# A minibinder against RNA polymerase factor sigma-70 from Peptoniphilus

Target sequence: MDNQDLIERLKNKDEDALYIFIEDYGKILKGVISKTLWKYPNLWDEAMNDALLSIWQNIQYFDPSRSTFKNWCALVAKYRAIDILRKEIKFESLRLDEDSKNHRFRFIFKFRNRRSPFAFK

Starting minibinder: MEELERAVAEQRRLQAEFAEILRRGLPEEAEVLLAAHRRYLRRVRAAIEELERLRGRSEEEEREYRAFRELDIRATVQIVRIRIYIERSRR

Modelled complex:
Amino acid sequence: MDNQDLIERLKNKDEDALYIFIEDYGKILKGVISKTLWKYPNLWDEAMNDALLSIWQNIQYFDPSRSTFKNWCALVAKYRAIDILRKEIKFESLRLDEDSKNHRFRFIFKFRNRRSPFAFK
Amino acid sequence: MEELERAVAEQRRLQAEFAEILRRGLPEEAEVLLAAHRRYLRRVRAAIEELERLRGRSEEEEREYRAFRELDIRATVQIVRIRIYIERSRR
């Protein structure tokens, strides 16, 4: 069952609701993001932050007659992760003259000083 | 307590800097502050991971763990707030 109070607080731009949202939905969003970006765990934090921003900015367009809030949030997270994946593929093909028809993405990992998506160093 | 005290002090400093940016309308400085918040969050998450590796945390370590998790959520929200500001100023 959707949390109608949380949704209304987010629509009213109540920033305290973001804390509750992350506690309640963060694991669901991480699950979707990690499945989409399984090859790039260093990009999961960026995708999570993009998803949170997008949910915050677009929650007035959430339509409960078309989906549950949980499913709508999961879809937003999936699209933000796909956007990041597409940028990563484009960046790699501009840097490297590699066969872009490979079904498995083969990327030379750009150095970003990350060890884990949720335990930065 | 030393690492947690430093993390709390740094969060207060970063929040004060964002308040100043909002008052003065400094979107380029907000980009720099965004990077600083991301570095801060990485440090907070590293501390959480170290505490999660422990086999049987003491009461003090449990208090530290909960405090760092609170800092994680606060920094995550702050990063969203800074990004909202930056995007509005690019209008």

All structures and binding outcomes here are computed predictions, and none has been measured experimentally.

## Glu49→Asp/Arg74→Lys

This mutant is predicted to boost binding and becomes the working design. Binder position 49, in helix 2, has no lasting target contact with either side chain, and Lys74, in helix 3, rests against target Tyr19 as the arginine did. The binder shifts, bringing its Val80 onto target Leu52 and its Ile73 away from target Glu23. The new hydrophobic contact may help, but the edited residues' own contacts do not explain the gain.

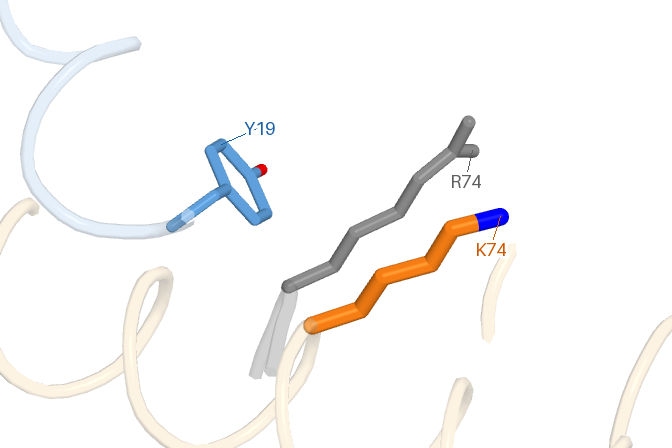
Arg74→Lys beside target Tyr19, with the old side chain in gray, the new one in orange and target residues in blue. Dashes in these pictures mark polar contacts in a single prediction; the text goes by what most predictions agree on, which may be fewer bonds.

## Ile73→Glu/Thr76→Arg

These helix 3 edits are predicted to diminish binding sharply and are dropped. Binder Ile73 and Thr76 lay against target Tyr19 and Ile22, respectively. The mutant docks differently: Glu73 meets target Trp56 and hydrogen-bonds to Gln57, while Arg76 pairs with target Glu15 and bonds to the Lys13 backbone. Two charges introduced together probably suit the original, largely hydrophobic patch poorly.

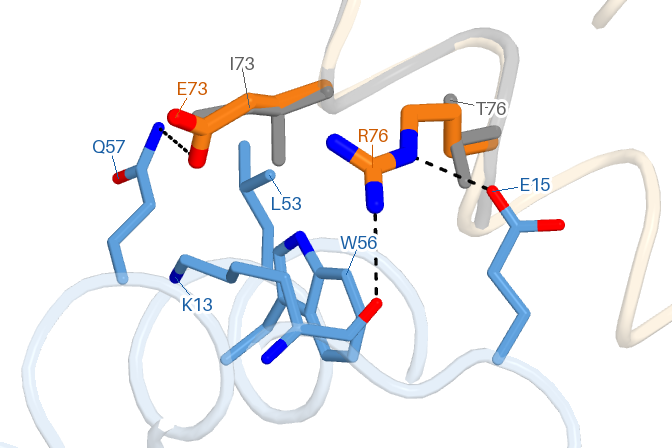
Ile73→Glu/Thr76→Arg with target Lys13, Glu15, Leu53, Trp56 and Gln57, the old binder overlaid on the new pose.

## Arg45→Phe/Ile79→Gln

The pair is predicted to boost binding and joins the working design. In helix 2, binder Arg45 formed a salt bridge with target Asp45; the phenylalanine instead lies against target Pro41, Asn42 and Trp44. In helix 3, Ile79 only grazed target Asn49, whereas the glutamine packs against it and adds a hydrogen bond. The backbone of binder Thr76 also bonds to that asparagine, and binder Arg88 pairs with target Glu15. Aromatic packing and amide pairing could both contribute.

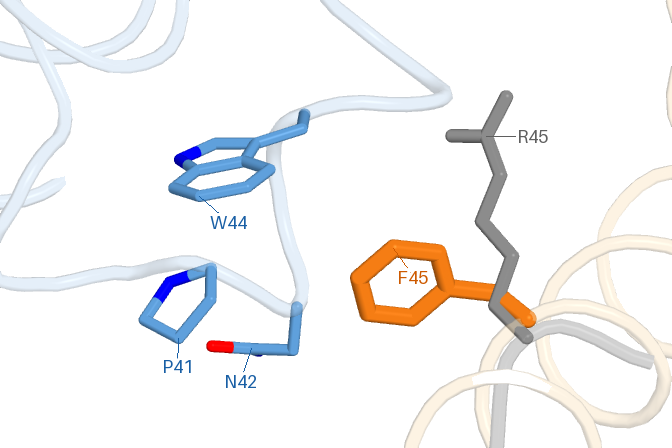
Arg45→Phe with target Pro41, Asn42 and Trp44, the old binder overlaid on the new pose.

## Glu3→Asp/Arg88→Ala

Predicted binding stays about the same, and the working design stands. Binder position 3, in helix 1, is out of steady contact either way. Ala88 gives up the salt bridge to target Glu15, suggesting that this pairing is dispensable. The pose shifts, placing binder Phe45 against target Asp45 and binder Arg69 near the like-charged target Lys27.

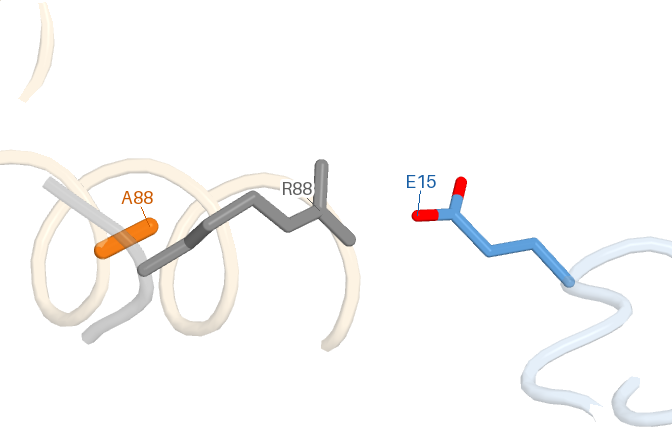
Arg88→Ala beside target Glu15.

## Ala7→Glu/Ile84→Thr

This mutant is predicted to diminish binding severely and is discarded. Binder Ala7, in helix 1, had no regular target contact, while Ile84, in helix 3, packed against target Trp56. The mutant cannot be placed reliably, so its contacts are unknown. A smaller, more polar threonine may cover the tryptophan poorly, though Glu7 could also be responsible.

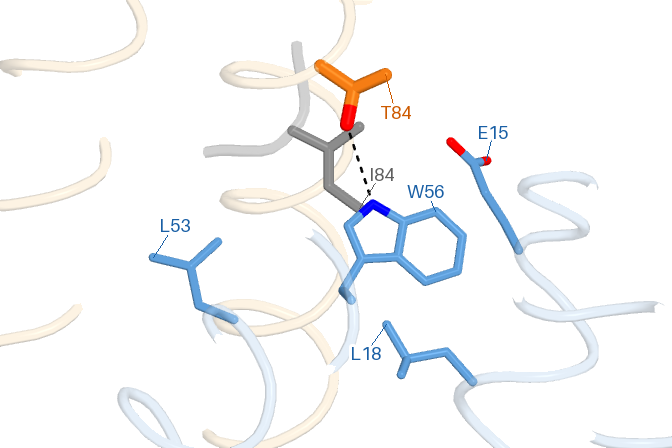
Ile84→Thr with target Glu15, Leu18, Leu53 and Trp56.

## Ile73→Lys/Ile84→Met

A large predicted loss of binding keeps these edits out of the working design. Binder Ile73 only brushed target Ile22; the lysine reaches Tyr19 and forms a salt bridge with Glu23. Binder Met84 keeps target Trp56 and adds Leu53. As the pose shifts, binder Phe45 meets target Asp45, binder Val80 meets target Leu18, and binder Arg88 loses target Glu15. The contacts do not account for so large a loss, although flexible methionine may fit less well than branched isoleucine.

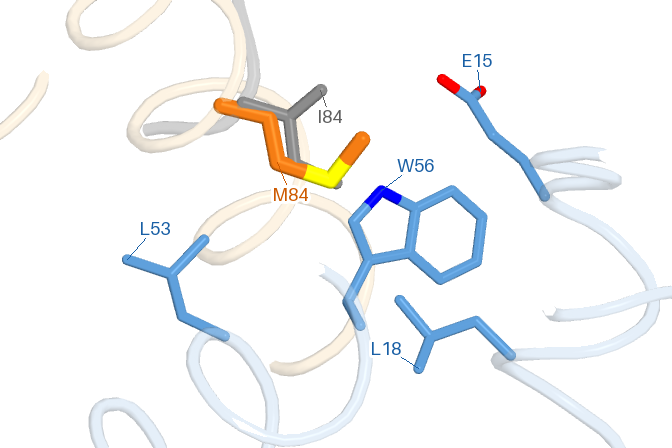
Ile84→Met with target Glu15, Leu18, Leu53 and Trp56.

## Gln79→Val/Ile84→Val

The two valines are predicted to diminish binding greatly and are not kept. No dependable pose emerges. Valine cannot make the hydrogen bond that binder Gln79 made to target Asn49, and it offers target Trp56 one carbon fewer than binder Ile84 did. Either change could matter.

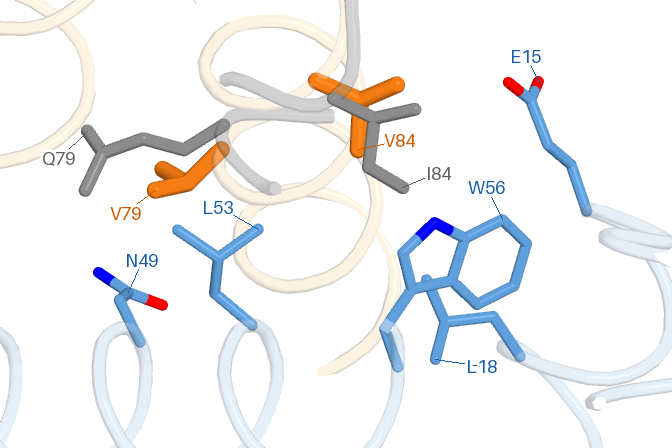
Ile84→Val/Gln79→Val with target Glu15, Leu18, Asn49, Leu53 and Trp56.

## Arg6→His/Glu87→Lys

These edits leave predicted binding essentially unchanged and are not adopted. Binder position 6, in helix 1, makes no persistent contact before or after. Near the end of helix 3, Glu87 skimmed target Gln57, while the lysine lies along both Gln57 and Leu53. This position appears to tolerate either charge.

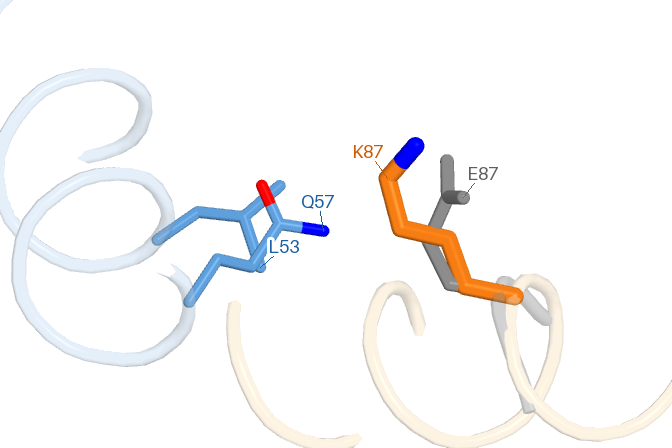
Glu87→Lys with target Leu53 and Gln57.

## Ile73→Ala/Glu87→Gln

This mutant is predicted to boost binding and takes over as the working design. Binder Ala73 settles against target Ile22, which the larger isoleucine hardly reached. Binder Gln87 turns a marginal contact with target Gln57 into a hydrogen bond, and binder Arg81 gains packing on target Tyr19. A closer fit and well-matched amides are both plausible causes, and their effects cannot be separated.

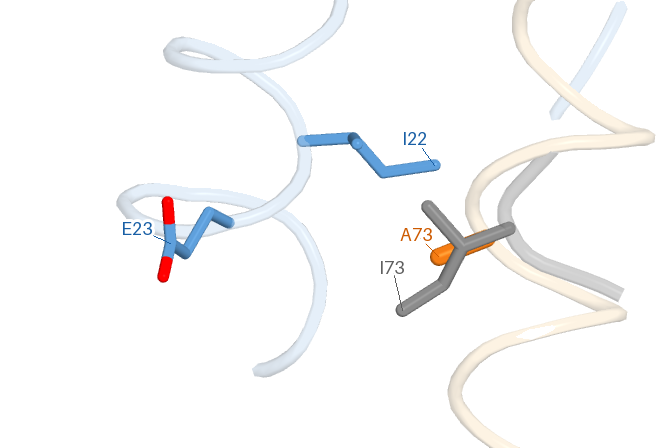
Ile73→Ala with target Ile22 and Glu23.

## Phe45→Arg/Gln79→Val

The combination is predicted to diminish binding steeply and is set aside. The binder adopts a different pose, in which Arg45 pairs with target Glu15, replacing the phenylalanine's packing on Pro41 and Trp44. Binder Val79 loses target Asn49 and finds no steady partner. Giving up both contacts at once may remove what favored the previous placement.

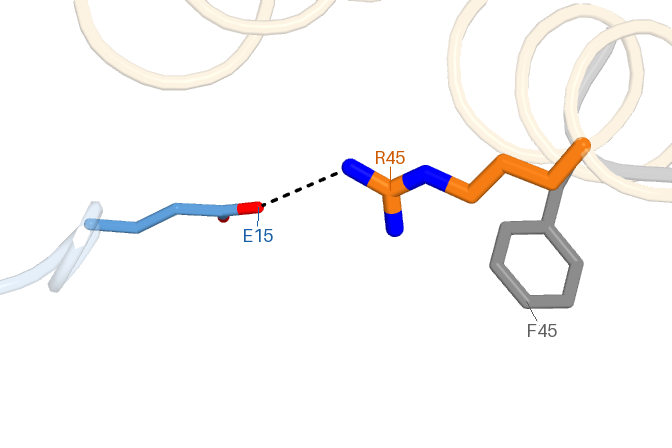
Phe45→Arg with target Glu15, the old binder overlaid on the new pose.

## Ala73→Ser/Arg88→Lys

Binding is predicted to hold roughly level, so the working design is retained. Binder Ser73 touches target Ile22 more lightly than alanine did, Lys88 loses the salt bridge to target Glu15, and binder Phe45 leaves target Trp44. None of these contacts appears essential.

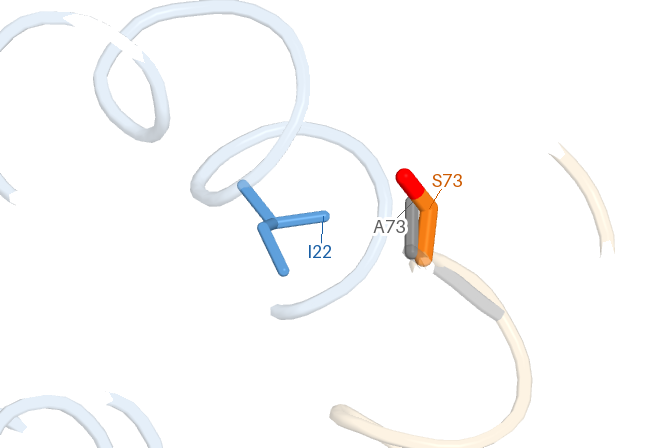
Ala73→Ser beside target Ile22.

## Glu59→Pro/Val77→Ile

This pair is predicted to diminish binding and is not carried forward. Binder position 59, early in helix 3, has no stable target contact in either form. Ile77 meets the same target residues as valine: Leu18, Tyr19 and Ile22. Unchanged contacts leave the loss unexplained; the extra carbon may crowd the site, or proline may disturb the helix.

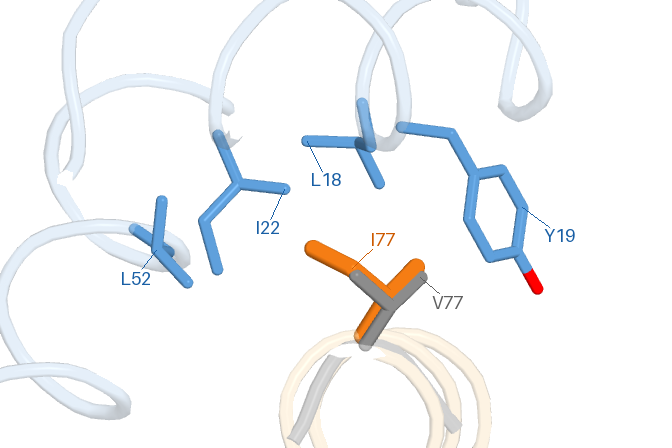
Val77→Ile with target Leu18, Tyr19, Ile22 and Leu52, the old binder overlaid on the new pose.

## Phe45→Arg/Val80→Ile

These edits are predicted to diminish binding heavily and are dropped. Binder Arg45 trades target Pro41 and Trp44 for a salt bridge to Asp45 and a hydrogen bond to Asn49. Binder Val80 sat against target Asn49, Leu52 and Leu53; isoleucine keeps only Leu53 and adds Trp56. In the shifted pose, binder Ala73 and Val77 leave target Ile22, and binder Thr76 loses its backbone bond to target Asn49. Binder Asp49 gains target Lys30 and binder Val77 gains target Glu15, apparently without compensating. The bulkier Ile80 may displace helix 3, though Arg45 could share responsibility.

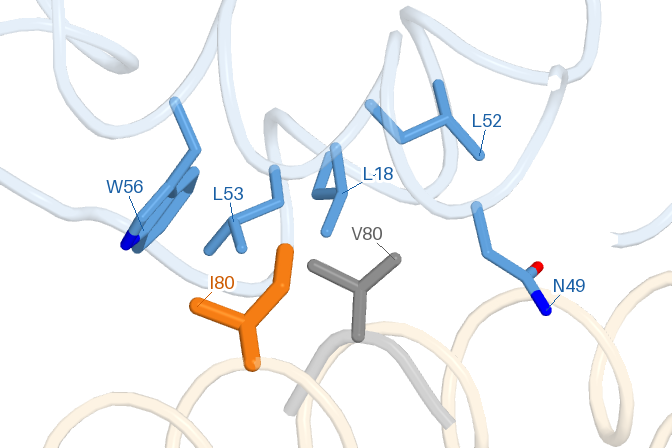
Val80→Ile with target Leu18, Asn49, Leu52, Leu53 and Trp56.

## Phe45→Val/Glu52→Ser

Little change in binding is predicted, and neither edit is kept. The pose shifts, and binder Val45 merely grazes target Asp45, without the ring's contacts to Pro41 and Trp44. Binder Ser52, also in helix 2, loses the glutamate's salt bridge to target Lys30. This suggests that helix 2 plays a supporting role and that position 45 need not be aromatic.

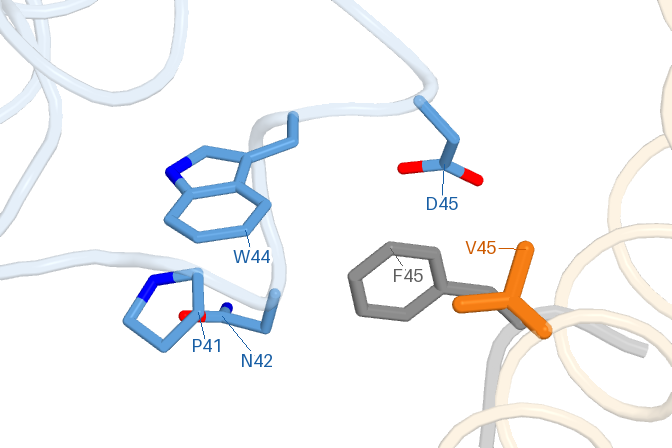
Phe45→Val with target Pro41, Asn42, Trp44 and Asp45.

## Val77→Asn/Val80→Thr

This mutant is predicted to diminish binding drastically and is discarded. Binder Asn77 keeps target Tyr19 and Ile22 but loses Leu18. Binder Thr80 keeps target Leu52, exchanges Leu53 for Leu18 and hydrogen-bonds to Asn49. Binder Ala73 leaves target Ile22, and the binder's Thr76 backbone releases target Asn49. Binder Arg81 swaps packing on target Tyr19 for bonds to Asp16 and the Glu15 backbone. Burying polar groups among hydrophobic residues probably costs more than the new bonds return.

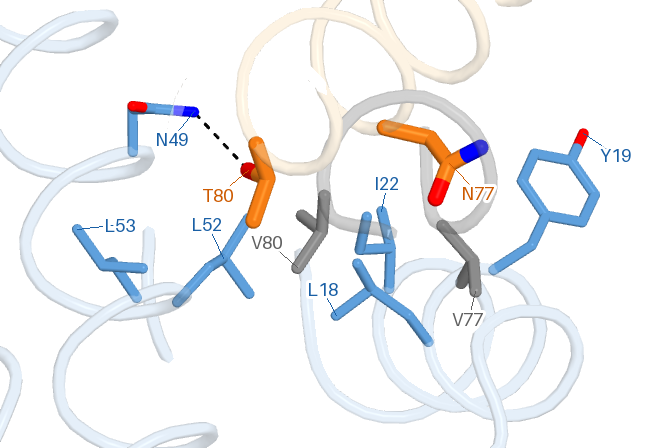
Val80→Thr/Val77→Asn with target Leu18, Tyr19, Ile22, Asn49, Leu52 and Leu53.

## Val77→Ile/Ile84→Val

Predicted binding falls sharply, and the working design stays. Binder Val77 lay against target Leu18, Tyr19 and Ile22, and binder Ile84 against target Trp56, but the mutant has no reliable pose to compare. Ile77 came with a smaller loss when paired with Pro59, which points tentatively to Val84 as an added liability.

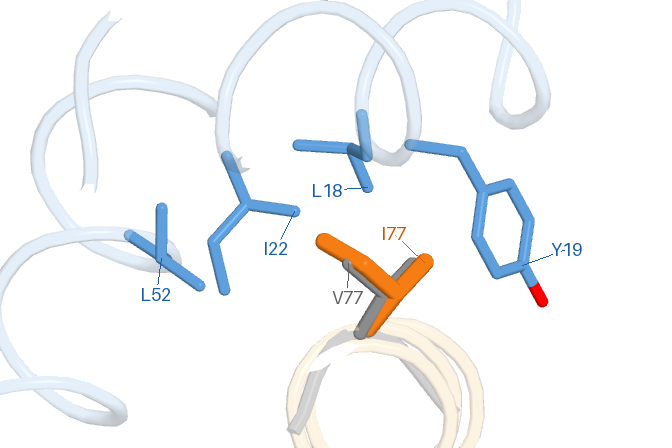
Val77→Ile with target Leu18, Tyr19, Ile22 and Leu52, the mutant overlaid on the earlier design's pose.

## Arg42→Gly/Ala73→Arg

These edits are predicted to leave binding much as it was and are not adopted. Binder Gly42, in helix 2, loses the arginine's faint contact with target Asp45. Binder Arg73 keeps target Ile22 and adds a salt bridge to Glu23. Possibly offsetting this, binder Glu70 and Asp72 approach the like-charged target Glu23 and Asp45, respectively, and binder Phe45 loses target Trp44. Position 73 evidently has room for a long, positively charged side chain.

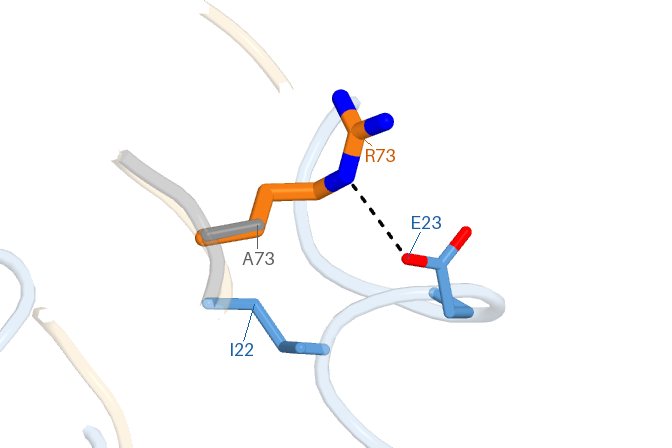
Ala73→Arg with target Ile22 and Glu23, the old binder overlaid on the new pose.

## Thr76→Ser/Arg81→Gln

The mutant is predicted to diminish binding and is not kept. Binder Ser76 retains the backbone bond to target Asn49 but, lacking threonine's methyl group, loses Ile22. Binder Gln81 still packs against and hydrogen-bonds to target Glu15, but lacks arginine's salt bridge and its contacts with Tyr19. The pose shifts: binder Phe45, Val77 and Val80 lose target Pro41, Ile22 and Asn49, respectively, while binder Arg42, Phe45 and Lys74 gain target Asp45, Lys30 and Tyr19. Lost packing and lost charge pairing may both contribute.

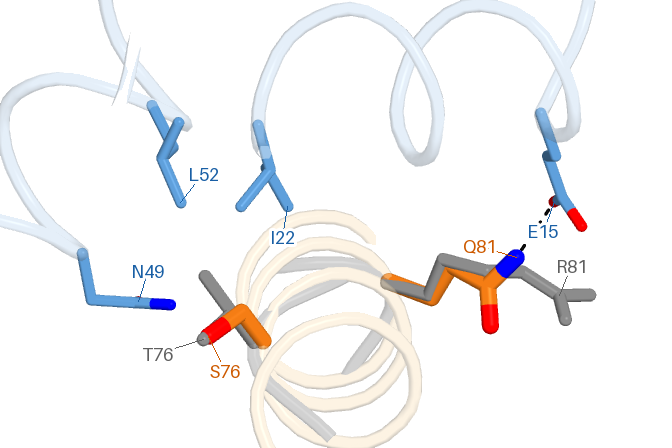
Thr76→Ser/Arg81→Gln with target Glu15, Ile22, Asn49 and Leu52, the old binder overlaid on the new pose.

## The final design

The best design carries Arg45→Phe/Glu49→Asp/Ile73→Ala/Arg74→Lys/Ile79→Gln/Glu87→Gln. Together these edits are predicted to boost binding greatly over the starting minibinder, and the interface is modelled with confidence.

Final sequence: MEELERAVAEQRRLQAEFAEILRRGLPEEAEVLLAAHRRYLRRVFAAIDELERLRGRSEEEEREYRAFRELDAKATVQQVRIRIYIQRSRR

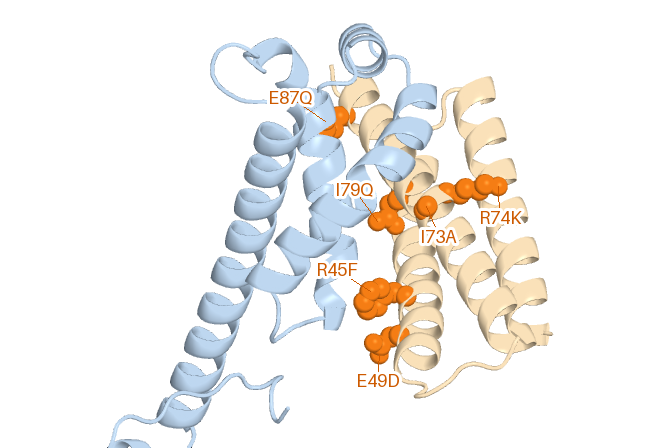
The final complex, with the target in pale blue, the binder in pale orange and side chains that differ from the start as orange spheres.

## What the target wants from a binder

The predictions favor a closely fitted hydrophobic stripe along binder helix 3. Val77 sits on target Leu18, Tyr19 and Ile22; Val80 on target Asn49, Leu52 and Leu53; and Ile84 on target Trp56. Every mutant altering one of these three binder positions is predicted to diminish binding, even with conservative substitutions, although each carries two edits.

Around that stripe, the predictions favor matched polar partners. Binder Gln79, Arg83 and the Thr76 backbone engage target Asn49, and the Thr76 side chain covers target Ile22. Binder Arg83 also pairs with target Asp50, binder Arg81 spans target Glu15 and Tyr19, and binder Gln87 bonds to target Gln57. Arg83 is never edited, so its importance is untested.

The binder's edges look more permissive. Alanine, serine and arginine fare similarly at position 73, as do phenylalanine and valine at 45, and the salt bridges from Glu52 and Arg88 appear optional.

The predictions argue against resizing the hydrophobic stripe or making it polar, and against charging positions 73 and 76 together. Arginine at 45 and valine at 79 each recur in mutants with large predicted losses. Extra salt bridges or hydrogen bonds do not appear to make up for disturbed central packing.